# Substitutions in a minibinder against a Campylobacterales FMN-binding domain

An arginine on a β-strand, with leucine, isoleucine and tyrosine side chains nearby, is the most distinctive residue of this binding site. The target is an FMN-binding domain-containing protein from Campylobacterales, and the binder is a helical miniprotein of 72 residues.

Target sequence: MIKTVLSLLLIATSSFAQVLGDPVALTQRTFGSQSVEIENIILSNAQVAQLSKASMQKIESKLYRIYVAKSGAKTLGYGVLMNNKVRTKNAIGLYLISTDGKMKSIEIVAFYEPKEYLPTSTWLNVFDNKSAKDTLKLYQDIPTTTGATLSARAITDGARGALALLEIVKP

Starting binder: SEEEIDNKKIEEIVKKYAKTREDFIALAKILGKALQPEQAEVQAKEAENFDDEMLQKLVRQSLRTLFKKLRQ

Structures and effects alike are computed, not measured, and each effect comes from comparing predicted interfaces. Every variant is built on the parent, the best design so far, and replaces it only if predicted to be better.

1. Changing lysine 9 to methionine in binder helix 1 is predicted to be neutral. Neither side chain makes a lasting contact with the target, so the interface has little to gain or lose. The parent keeps Lys9.

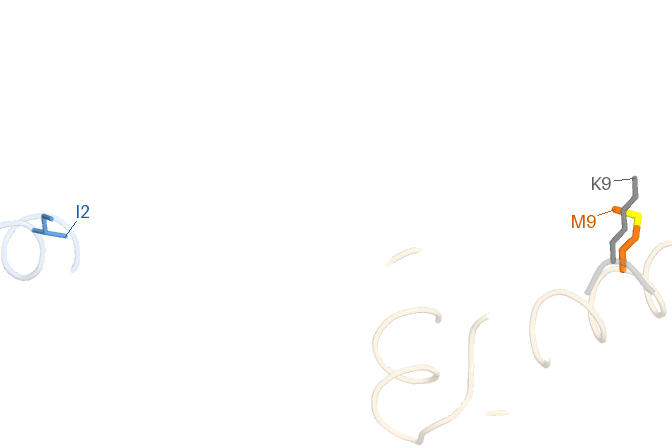
Binder lysine 9 to methionine near target Ile2, with the old side chain in gray, the new one in orange and the target in blue. Here and below, any dashes link polar atoms that lie close in one sampled model; the text follows the consensus of the predictions, so the two can differ.

2. Glutamate 41 to methionine, in helix 3, gives a far poorer predicted binder. The glutamate hydrogen-bonds to target Tyr112, whereas methionine only grazes that tyrosine, Gln18 and Val19. Binder Val42 also loses its contact with target Val19. A carboxylate is a good partner for a tyrosine hydroxyl, and loose nonpolar contact apparently cannot replace it. Glu41 stays.

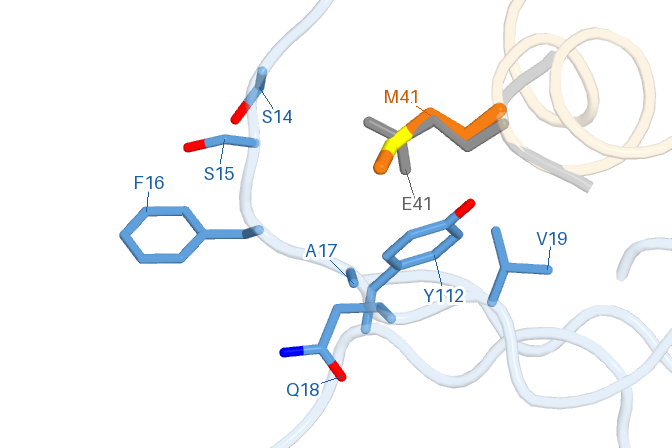
Glutamate 41 to methionine, with target residues including Gln18, Val19 and Tyr112.

3. Lysine 69 to leucine, in helix 4, is favored by the calculation. Lysine hardly reaches target Ile42 and Leu63, but leucine settles against Ile42. Binder Thr65 gains contact with target Leu63, while binder Gln43 loses its hydrogen bond to target Arg65. The likely benefit is a nonpolar side chain covering a nonpolar patch. This variant becomes the parent.

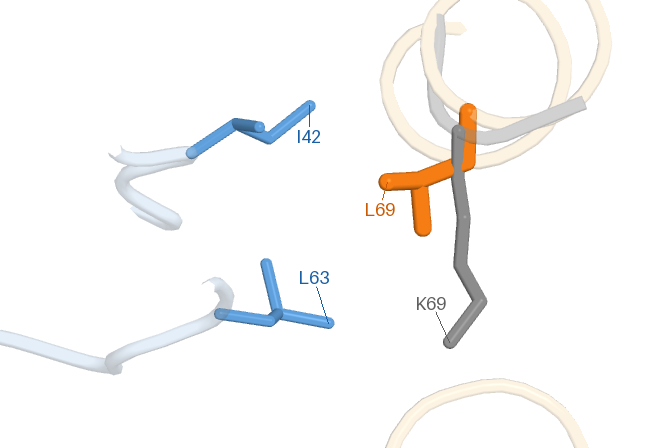
Lysine 69 to leucine, beside target Ile42 and Leu63.

4. At the same position, leucine 69 to glutamate is expected to hurt badly. Glutamate still lies against target Ile42, and the bond from binder Gln43 to target Arg65 returns, but binder Thr65 loses contact with target Ile42 and Leu63. Leucine now outranks side chains of both charges, which suggests that this patch prefers a hydrophobic partner. Leu69 is retained.

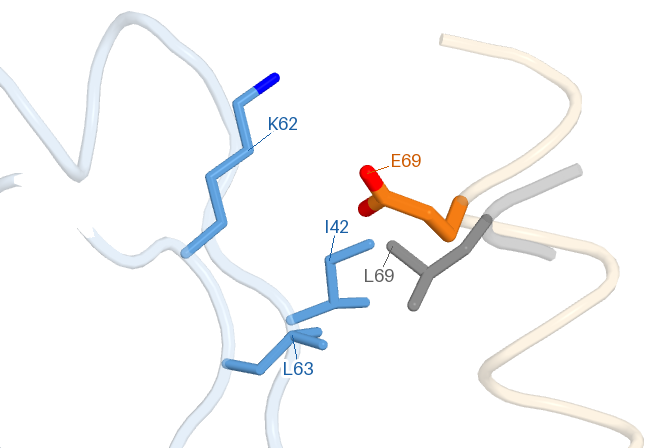
Leucine 69 to glutamate, with target Ile42, Lys62 and Leu63.

5. Shortening isoleucine 10 to valine in helix 1 leaves the prediction about the same. Neither residue engages the target steadily. Binder Gln61 picks up a hydrogen bond to the backbone of target Asn40, without evident benefit, and the parent is unchanged.

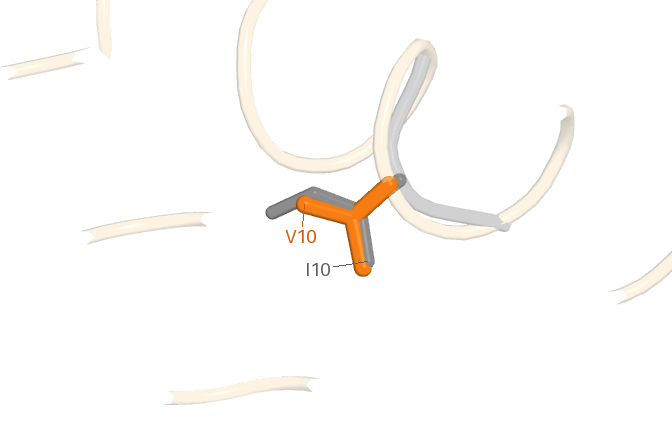
Isoleucine 10 to valine, with the old binder overlaid on the new pose and no target residue near enough to draw.

6. Methionine 54 to arginine, in helix 4, is neutral in the calculation. Methionine rests on target Val24, while arginine instead donates a hydrogen bond to the backbone of target Val36. Binder Val42 also parts from target Val19. The polar gain may roughly offset the lost packing. Met54 remains.

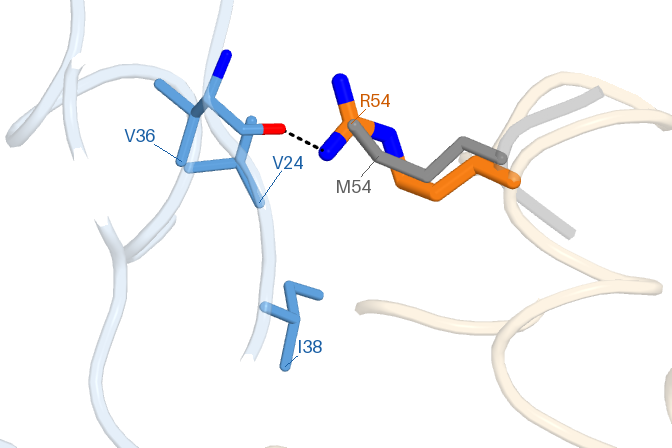
Methionine 54 to arginine, with target Val24, Val36 and Ile38.

7. Leucine 35 to valine, in helix 2, is predicted to be deleterious. Both side chains touch target Leu63, so the contacts alone do not explain the result. Valine is shorter and, being β-branched, less suited to a helix, and either property could contribute. The parent keeps Leu35.

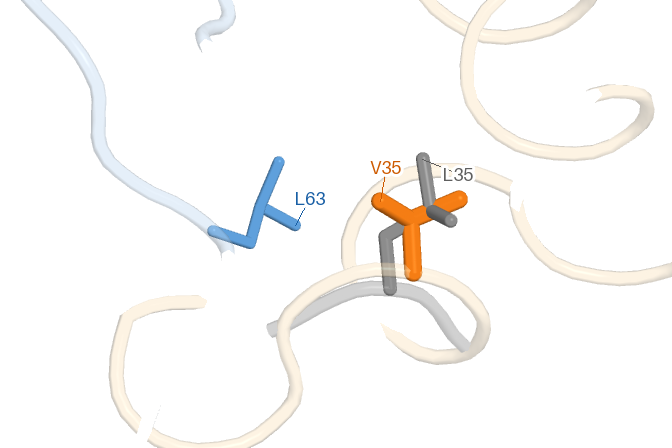
Leucine 35 to valine beside target Leu63, with the old binder overlaid on the new pose.

8. Glutamine 61 to glutamate, in helix 4, is expected neither to help nor to hurt. Glutamine lies against target Asn40 and hydrogen-bonds to it and to the backbone of target Ile38. Glutamate, lacking the amide donor, only brushes Asn40. New contacts may compensate: binder Met54 meets target Ile38, and binder Thr65 hydrogen-bonds to target Asn40. The substitution is not adopted.

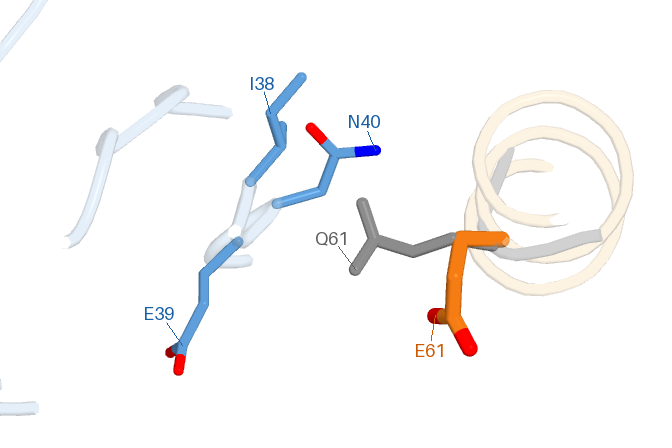
Glutamine 61 to glutamate, alongside target Ile38, Glu39 and Asn40.

9. Leucine 58 to glutamate, also in helix 4, yields a better predicted binder. Packing against target Ile38 gives way to a salt bridge with target Arg65. Elsewhere, binder Glu41 and Ala44 gain contact with target Phe16, and binder Phe50 leaves target Val24. Pairing with the arginine's positive charge plausibly outweighs the lost hydrophobic contact. Glu58 is carried forward.

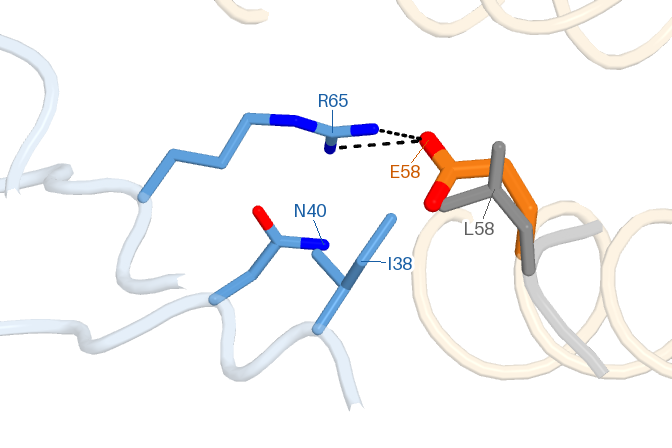
Leucine 58 to glutamate, with target Ile38, Asn40 and Arg65.

10. Valine 42 to methionine and glutamate 46 to isoleucine in helix 3, together with glutamate 58 to serine in helix 4, are disfavored by the calculation. The binder shifts on the target, and position 42 moves from target Val19 and Pro23 to Ile92, Ala110 and Tyr112. Ile46 touches target Val19 and Pro23 and removes a like-charge approach to target Asp22, but it gives up the salt bridge to Arg65 and the hydrogen bond to Tyr67. Ser58 hydrogen-bonds to target Arg65 but offers it no countercharge. Losing both salt bridges is a plausible cause, although other contacts also rearrange and no single substitution can be blamed. None is kept.

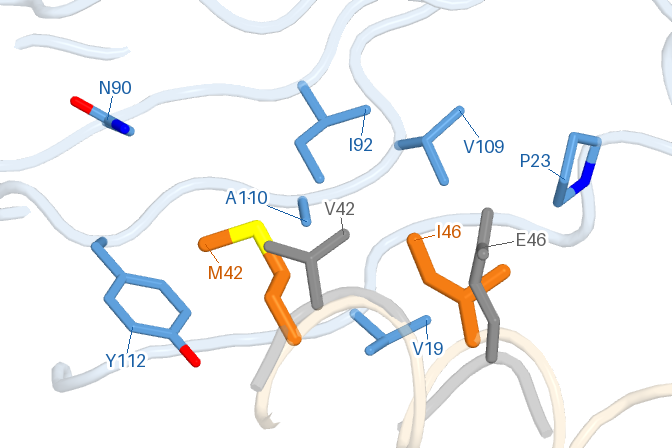
Valine 42 to methionine and glutamate 46 to isoleucine, with the old binder overlaid on the new pose and target residues including Val19, Pro23, Ile92 and Tyr112.

11. Combining isoleucine 10 to alanine (helix 1), aspartate 23 to glutamate (helix 2) and serine 62 to leucine (helix 4) is predicted to be beneficial. Positions 10 and 23 have no persistent target contact before or after. Ser62 has none either, and Leu62 just reaches target Asn40 and Arg65. Binder Glu58 gains a hydrogen bond to target Asn40, while binder Glu41 loses contact with target Phe16. Each new residue generally favors helices more than the old one, which may matter, but the credit cannot be divided. All three enter the parent.

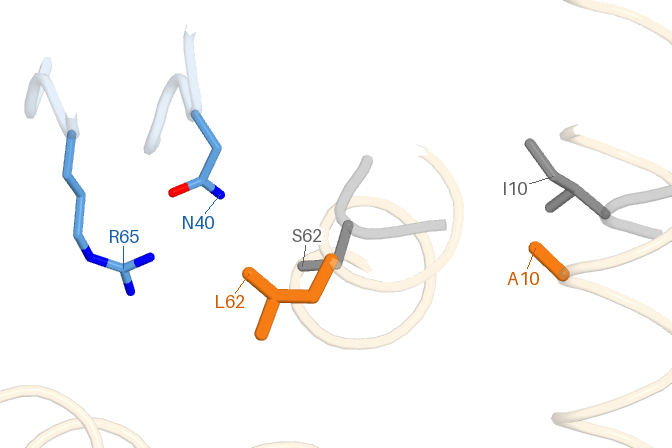
Serine 62 to leucine and isoleucine 10 to alanine, with target Asn40 and Arg65.

12. Glutamate 22 to glutamine, in helix 2, makes no appreciable predicted difference. A glancing contact with target Val5 disappears, and the charge seems dispensable at this peripheral position. Glu22 stays.

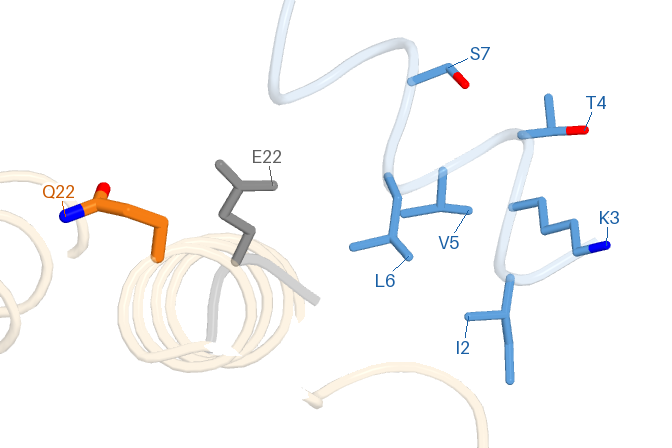
Glutamate 22 to glutamine, with target residues Ile2 through Ser7.

13. The calculation is indifferent to changing threonine 65 to valine in helix 4. These similarly shaped side chains both sit against target Ile42 and Leu63, although with valine, binder Leu35 loses its contact with Leu63. Shape seems to matter more here than the hydroxyl. The parent retains Thr65.

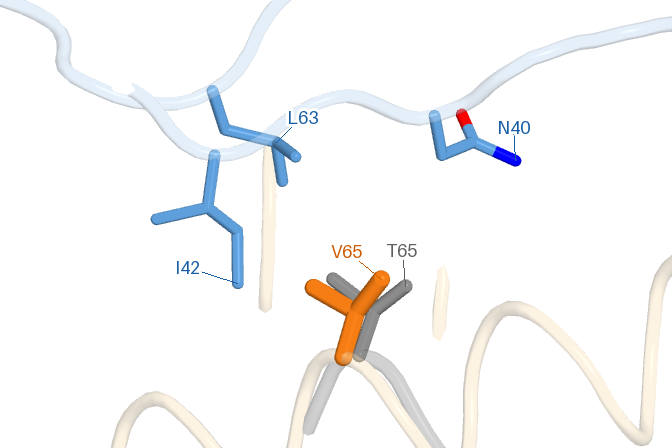
Threonine 65 to valine, with target Asn40, Ile42 and Leu63.

14. Lysine 45 to arginine, in helix 3, is predicted to be neutral. Lysine lies across target Phe16 and Val19, while arginine preserves the charge and only the Val19 contact. Binder Gln72 also loses a hydrogen bond to target Lys62. Neither lost contact appears decisive, and Lys45 remains.

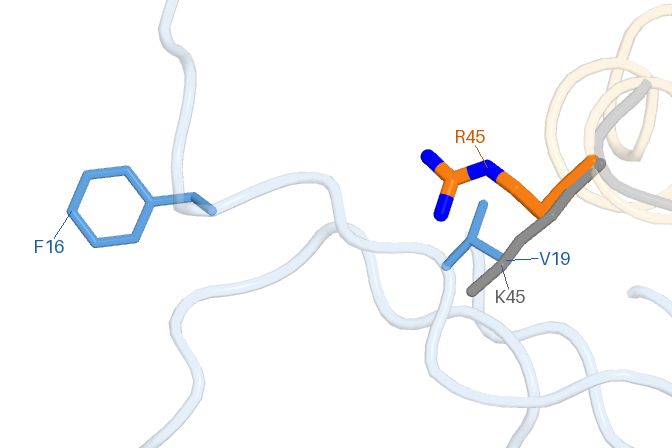
Lysine 45 to arginine, beside target Phe16 and Val19.

15. Leucine 62 to phenylalanine, in helix 4, makes a poorer predicted binder. Both residues only skim target Asn40 and Arg65, and the differences lie along the helix: binder Met54 loses target Val24, and binder Leu69 moves from target Ile42 to Leu63. The bulkier ring may disturb how the helix sits. Leu62 is kept.

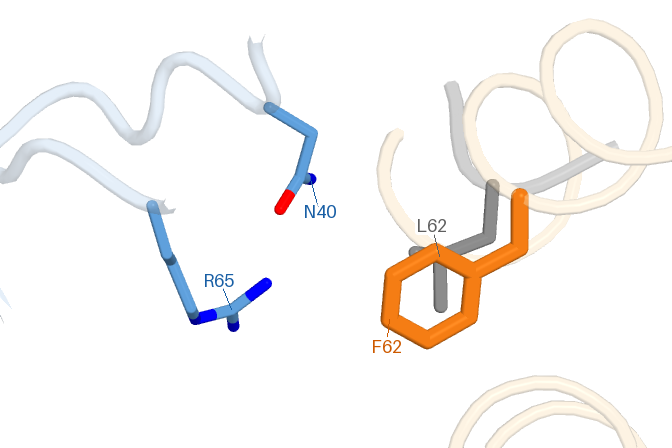
Leucine 62 to phenylalanine, with target Asn40 and Arg65.

The best design overall is variant 11, a far better predicted binder than the start, with a confidently modelled interface. It carries isoleucine 10 to alanine, aspartate 23 to glutamate, leucine 58 to glutamate, serine 62 to leucine and lysine 69 to leucine.

Final binder: SEEEIDNKKAEEIVKKYAKTREEFIALAKILGKALQPEQAEVQAKEAENFDDEMLQKEVRQLLRTLFKLLRQ

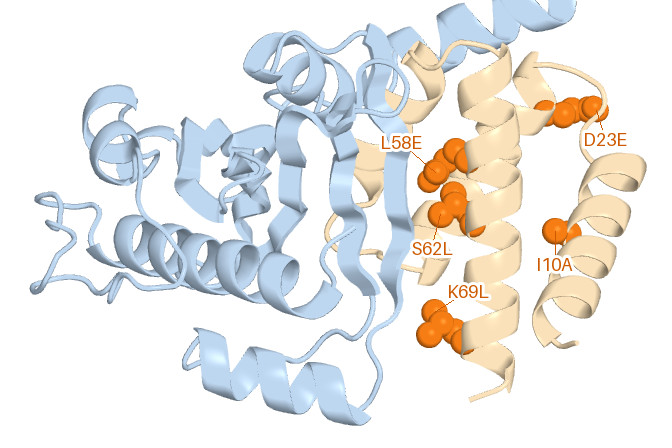
The final complex, with the target in pale blue, the binder in pale orange and side chains that differ from the start as orange spheres.

Against this target, the predictions favor acidic side chains at polar anchors, with hydrophobic packing alongside. Binder Glu58 and Glu46 both pair with target Arg65, though only Glu58 is tested alone, and binder Glu41 supplies a hydrogen bond to target Tyr112 that appears especially valuable. The target's Ile42 and Leu63 patch is best served by leucines at binder positions 69 and 35, with threonine or valine at 65. Binder positions 9, 10, 22, 45, 54 and 61 tolerate the single substitutions tried.

The calculations argue against either charge at binder position 69, methionine at 41, valine at 35 and phenylalanine at 62. They also disfavor the combined change at 42, 46 and 58 that strips target Arg65 of its acidic partners.